# Designing a minibinder for an IDEAL domain-containing protein

The surface this binder covers has two neighboring parts: a group of strands displaying aromatic side chains, and a helical region where leucines lie among polar and acidic residues. It belongs to an IDEAL domain-containing protein from Thermoactinomycetaceae.

Target sequence: MEALITQFNDGDWVTGKTFNDELFQGYIEAIDHERETAKIRVIQSDNPHIIGKLSLSLLENLRPYETTSLKEEGHLLNLIDLALTTKDKKWFMELTSSLKERKSQVDSDK

Starting binder, a helical design of 84 residues: MSMLEKILILIKNHPEIVEKALKEVPKKDREMFRDVFERVKNKSPEEIIEAVKNGKFDYLSDEAEYKLQPLALIMARRLAKENN

A model of the two together, with the target as the first chain:
């Protein structure tokens, strides 16, 4: 059963959760096939304290970084963080308005 | 301005941070990031905007674009830290 643990390689961009249930986006720096874990360089997370650091994750909890429907909201949130970090107030306001509009459109359809 | 334009201008404006940030991205992606920097380093922001509009950066795939966003975040965070 090779498909469960060998779908990933070093340098692959992934999403997942840490052992502390923290959502992250990042890339694989190293895989421990014996323990079925990977060390992930965290690029974005809902826990700001782990951003830029290595975090340990089970291979089974990793997913390829994708262009699915979740990408649209996750992508927008990443851009909001970028605008905030670079102190781009105009861009930040544009992005947050876009996020609110996206959520309102979904709610009105339901 | 588009996300791509903003990221390219960030890269152009901070050459000293680019090399530090490249150490924090996958080795297999570093050549692509350096190519992007080389293409923008001698352009003004207005020239970068025009180049994007003229399709000069259309060779970037969706995958490369999503990789540029993490690079930009790494650069922005390093820039913020070094200013304070």
């Amino acid at each position: 059963m090779e498909a469960l643990i060998t779908q990933f390689n070093d340098g692959d961009w992934v999403t997942g959760k840490t052992f502390n249930d923290e959502l992250f986006q990042g890339y694989i720096e190293a895989i421990d096939h014996e323990r079925e874990t990977a060390k992930i360089r965290v690029i974005q997370s809902d826990n700001p304290h782990i951003i830029g650091k290595l975090s340990l994750s089970l291979l089974e909890n990793l997913r390829p970084y994708e262009t699915t429907s979740l990408k649209e909201e996750g992508h927008l949130l990443n851009l909001i963080d970028l605008a905030l970090t670079t102190k781009d107030k105009k861009w930040f306001m544009e992005l947050t308005s876009s996020l609110k509009e996206r959520k309102s459109q979904v709610d009105s359809d339901k | 301005m588009s996300m791509l334009e903003k990221i390219l201008i960030l890269i152009k404006n901070h050459p000293e941070i680019v090399e530090k940030a490249l150490k924090e991205v996958p080795k297999k992606d570093r050549e692509m990031f350096r190519d992007v920097f080389e293409r923008v380093k001698n352009k003004s922001p207005e020239e970068i905007i025009e180049a994007v509009k003229n399709g000069k950066f259309d060779y970037l795939s969706d995958e490369a674009e999503y990789k540029l966003q993490p690079l930009a975040l790494i650069m922005a965070r390093r820039l913020a830290k070094e200013n304070n």

All structures and binding effects described here are computed, and none is measured. Each mutant is compared with the reference, the best design so far, and a change is carried forward only when its mutant becomes the reference.

## Helix 5 and the target's aromatic residues

Problem: What does P70M, in binder helix 5, do to the starting design?

Solution: The mutant ranks far higher and becomes the reference. Proline touches only target W13, whereas methionine also reaches target I43 and N78, and binder Y66 gains a hydrogen bond to target Q25. The long, flexible side chain probably fills space between the target's strands and helices.

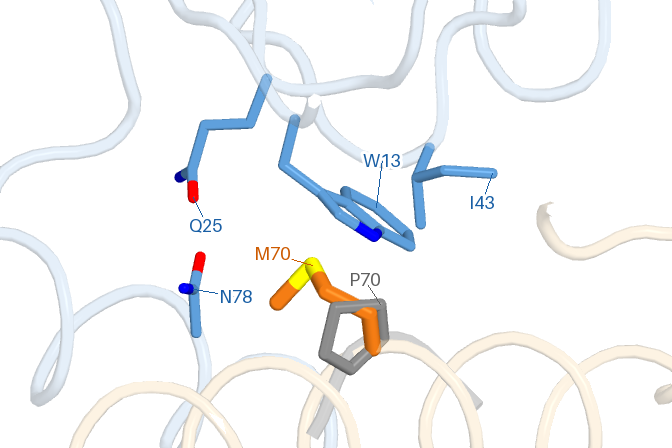
P70M with target W13, Q25, I43 and N78, showing the old side chain in gray, the new one in orange and target residues in blue. In every panel, a dashed line is a polar contact in that particular model; the text follows the consensus of the predictions, so the two can differ.

Problem: How does E63L, earlier in helix 5, fare?

Solution: Predicted affinity is about the same, so E63 stays. Glutamate only grazes target Y65, while leucine rests against it, but this added hydrophobic contact brings no evident benefit.

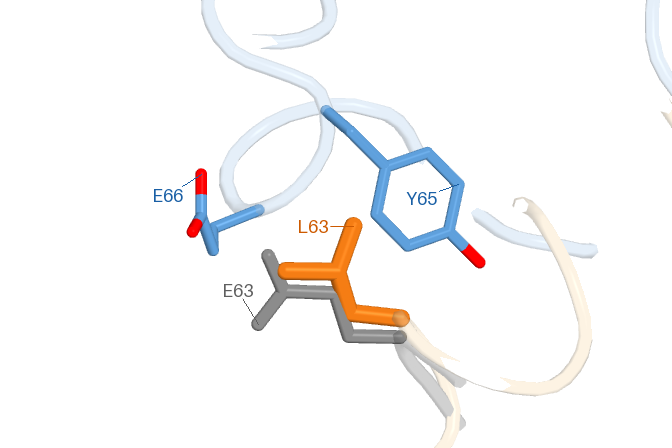
E63L beside target Y65 and E66.

## The amino terminus and helix 2

Problem: Does M1S, at the binder's amino terminus, make a difference?

Solution: It ranks about level with the reference and is not kept. Neither residue makes a lasting contact with the target, which likely explains why.

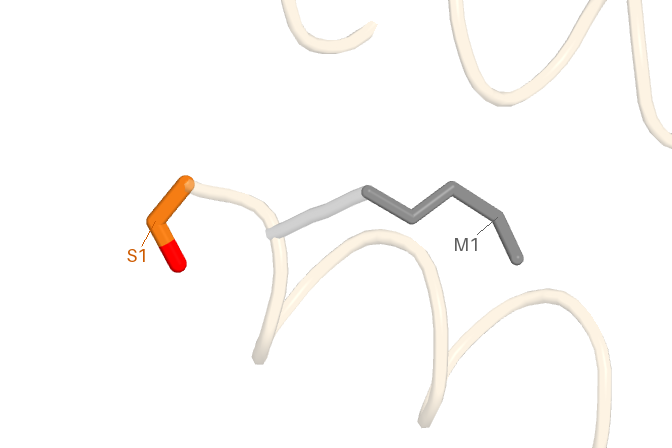
M1S, with the old binder laid onto the new pose and no target residue close enough to draw.

Problem: What follows from E24V in binder helix 2?

Solution: The mutant is predicted to bind about as tightly, and the reference stands. Both residues hydrogen-bond to target Y27 through the backbone, an interaction that does not require the glutamate side chain.

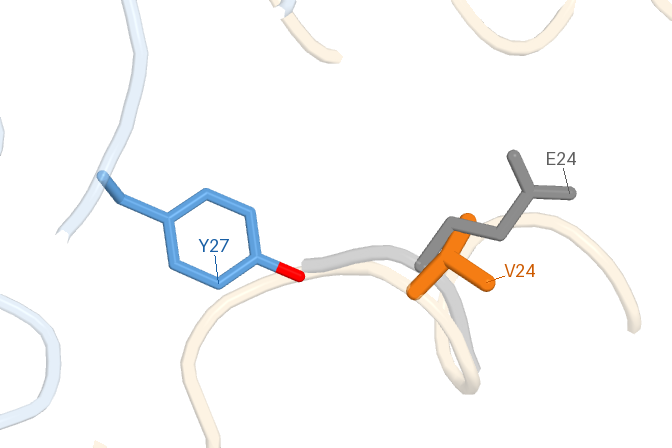
E24V next to target Y27.

## Helix 1 and the target's helices

Problem: How does the complex respond to K6F in binder helix 1?

Solution: The change is predicted to destabilize it greatly. Lysine forms a salt bridge with target D88 and lies against target W91. Phenylalanine meets target L79 and L95 instead, and the binder shifts. Binder L10 picks up target W91, but other contacts disappear, including that of binder M70 with target N78. Lysine's charged tip and long stem may together hold the binder in position.

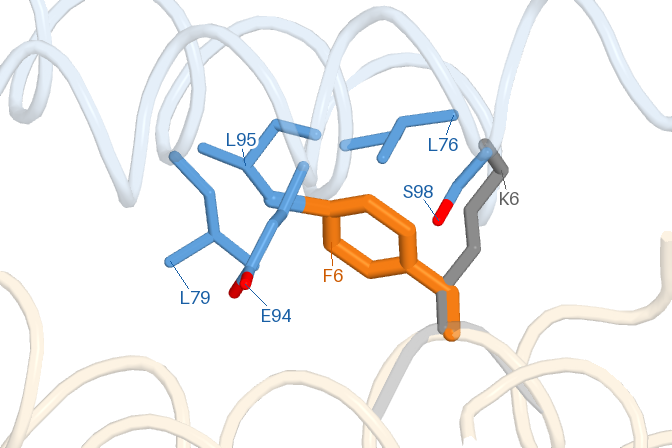
K6F with target L76, L79, E94, L95 and S98, the old binder laid onto the new pose.

Problem: What about I7T, one residue along?

Solution: Predicted affinity is lower. Isoleucine lightly brushes target L82, and threonine has no stable target contact. So faint a contact hardly explains the result, though a smaller, polar residue might also loosen the binder's own packing.

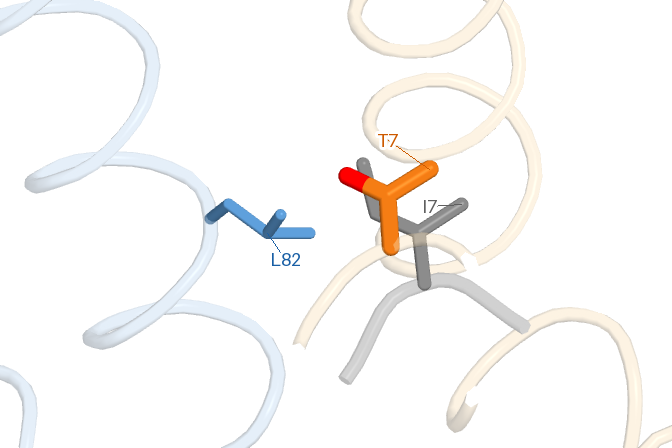
I7T near target L82.

## Helix 5 between the strands and helices

Problem: Where does L73V, in binder helix 5, rank?

Solution: It ranks lower than the reference. Leucine sits against target D81 and L82, while the shorter valine only skims target I43 and Q44. Binder Q69 and M70 also lose their packing with target L79 and N78, respectively, suggesting that leucine helps seat its neighbors.

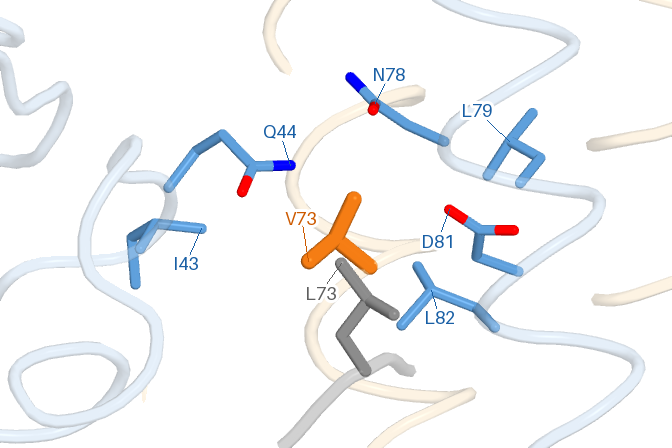
L73V among target I43, Q44, N78, D81 and L82.

Problem: What is the effect of Y66S in the same helix?

Solution: This mutant is predicted to bind far more weakly. Tyrosine lies against target W13 and Y65 and hydrogen-bonds to target Q25. Serine keeps only the Y65 contact and adds a hydrogen bond to target H75, while binder M70 trades target N78 for Q25 and Y65. The new bond apparently cannot replace a ring that supplies both packing and a well-placed hydroxyl.

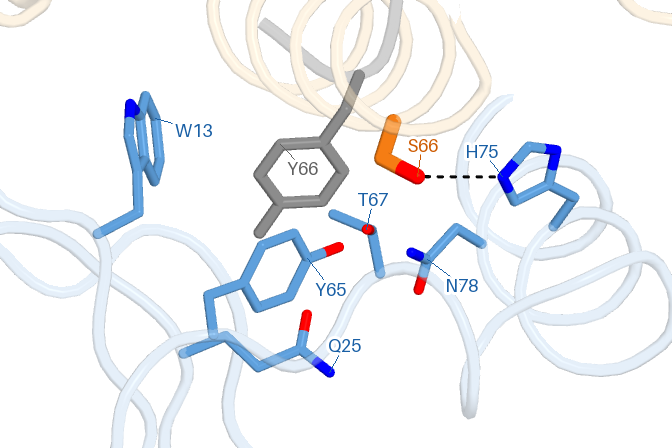
Y66S with target W13, Q25, Y65, H75 and N78.

Problem: How does L73A compare with the reference?

Solution: The change is expected to reduce affinity. Alanine gives up leucine's contacts with target D81 and L82 and scarcely reaches target I43 and N78. Neighbors rearrange, with binder M70 exchanging target N78 for Q44, but seemingly cannot make up for the missing bulk.

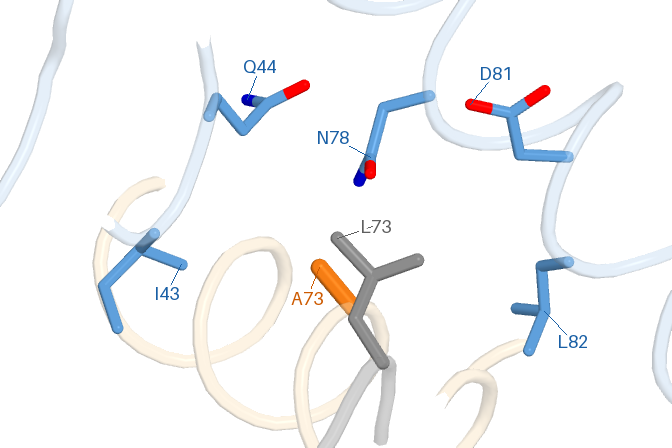
L73A among target I43, Q44, N78, D81 and L82.

Problem: What happens with M70T, a turn earlier in the helix?

Solution: The mutant ranks far lower. Threonine retains methionine's contacts with target W13 and I43 but misses N78. Its short, branched, polar side chain probably fills this space poorly.

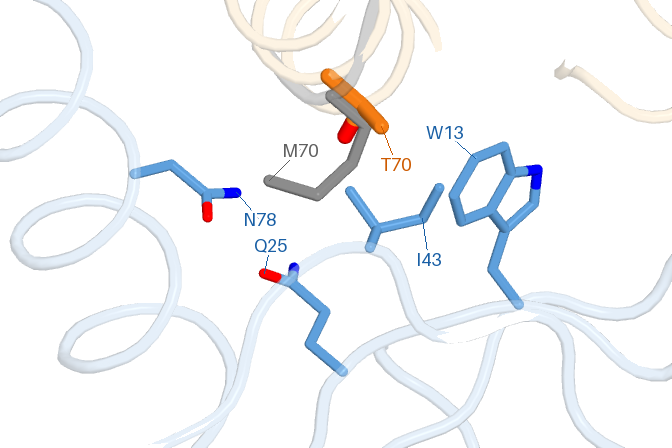
M70T with target W13, Q25, I43 and N78.

## The loop beside the target's strands

Problem: What does V25F do in the loop after binder helix 2?

Solution: Predicted affinity is much lower. Valine makes glancing contact with target Y27, whereas phenylalanine presses on target W13, and binder Q69 gains packing with target H75. These gains do not explain the drop. One possibility is that the large ring crowds a tryptophan already surrounded by binder residues.

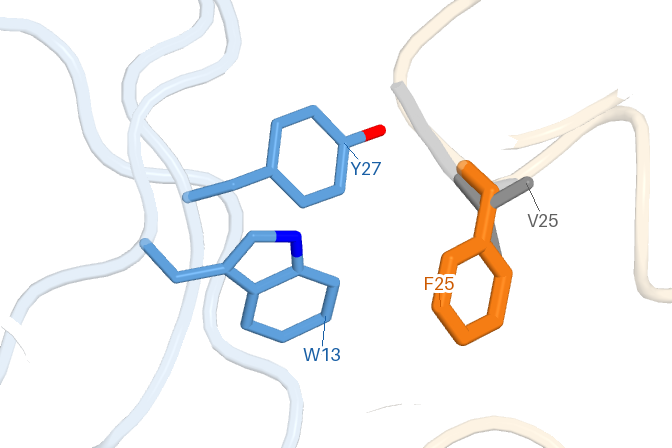
V25F beside target W13 and Y27.

## The middle of helix 5

Problem: How does M70V, a change between hydrophobic residues, fare?

Solution: It is predicted to destabilize the complex severely. Valine touches target W13 and I43 but lacks methionine's contact with N78, and binder R77 loses its packing with target I51. Since threonine fares similarly, reach and shape seem to matter beyond hydrophobicity alone.

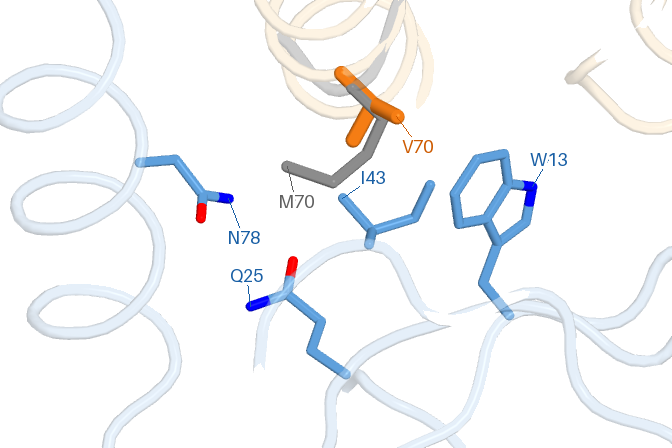
M70V with target W13, Q25, I43 and N78.

Problem: What is the outcome of L73G?

Solution: The mutant is predicted to bind much more weakly. Glycine loses target D81 and L82 and only grazes N78. Binder A72 also parts from target L82, and binder R77 loses a hydrogen bond to target Q44. Despite new contacts elsewhere, the missing side chain and a more flexible helix probably both hurt.

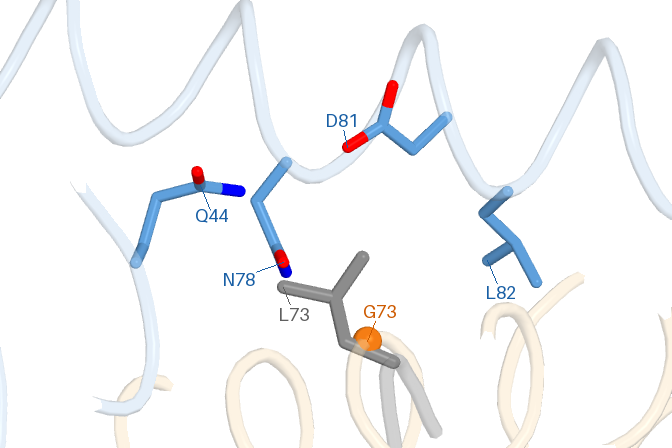
L73G near target Q44, N78, D81 and L82.

Problem: And L73I, which replaces leucine with its isomer?

Solution: It ranks lower. Isoleucine settles against target N78 in place of D81 and L82. With size unchanged, the likely cause is shape, because isoleucine branches closer to the backbone.

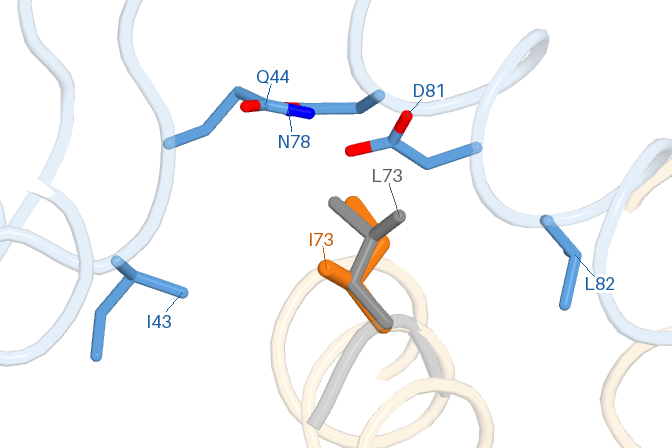
L73I among target I43, Q44, N78, D81 and L82.

## Helices 1 and 5 around target N78 and L79

Problem: What does M3A do near the start of binder helix 1?

Solution: It is expected to enhance affinity, and the mutant becomes the reference. Methionine contacts target L79 and W91, while alanine keeps only L79. The contacts do not account for the gain, although alanine may favor the helix or ease crowding.

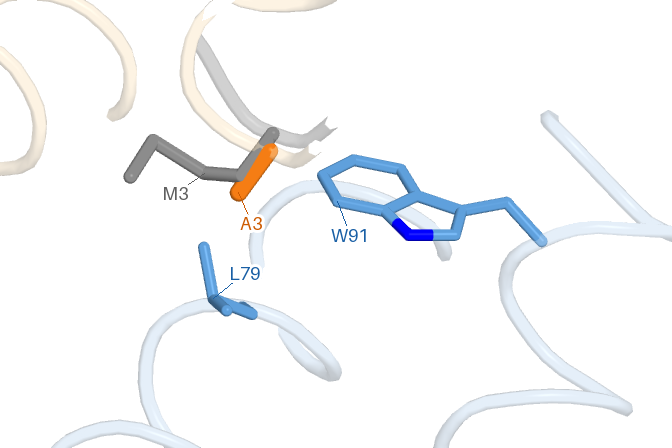
M3A beside target L79 and W91.

Problem: With A3 in place, how does M70P fare in binder helix 5?

Solution: Predicted affinity is far lower, so M70 stays. Proline keeps target W13 but loses I43 and N78, and binder Y66 gives up target W13 and Q25 while gaining target E66. Proline's short reach and missing backbone NH may both contribute.

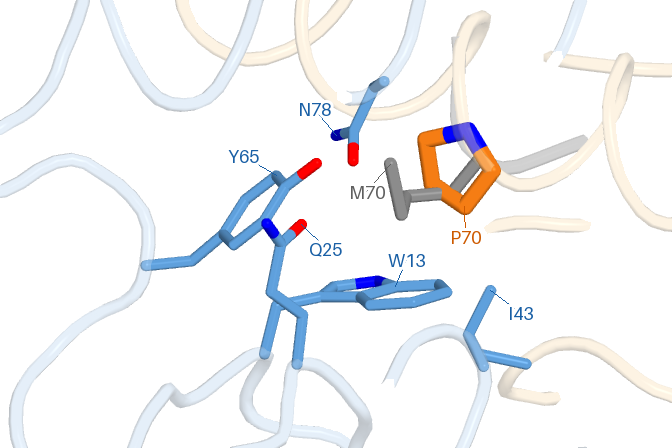
M70P with target W13, Q25, I43, Y65 and N78.

## What this target wants from a binder

The best design is M3A+P70M, which ranks far higher than the start and has a confidently predicted interface.

Final sequence: MSALEKILILIKNHPEIVEKALKEVPKKDREMFRDVFERVKNKSPEEIIEAVKNGKFDYLSDEAEYKLQMLALIMARRLAKENN

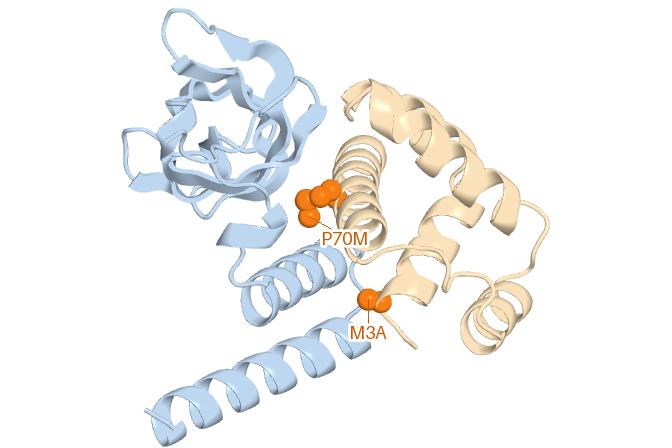
The whole final complex, with the target in pale blue, the binder in pale orange and the side chains changed by M3A+P70M as orange spheres.

The predictions favor a binder whose helix 5 bridges the target's strands and helices. Binder position 66 does best with tyrosine, which meets target W13, Y65 and Q25. Position 70 favors a long, unbranched methionine spanning target W13, I43 and N78, and position 73 favors leucine against target D81 and L82. In helix 1, the preferences are lysine at 6 for target D88 and W91, hydrophobic isoleucine at 7 and a small alanine at 3.

In the model, binder P26 also rests on target W13 and Y27, and binder K28 and R77 form salt bridges with target D12 and D81, respectively, though no mutant tests these contacts. The changes tried at binder positions 1, 24 and 63 make little predicted difference.

The predictions argue against proline or short branched residues at binder position 70, smaller or differently branched residues at 73, serine at 66, threonine at 7, and a bulky phenylalanine at 6 or 25.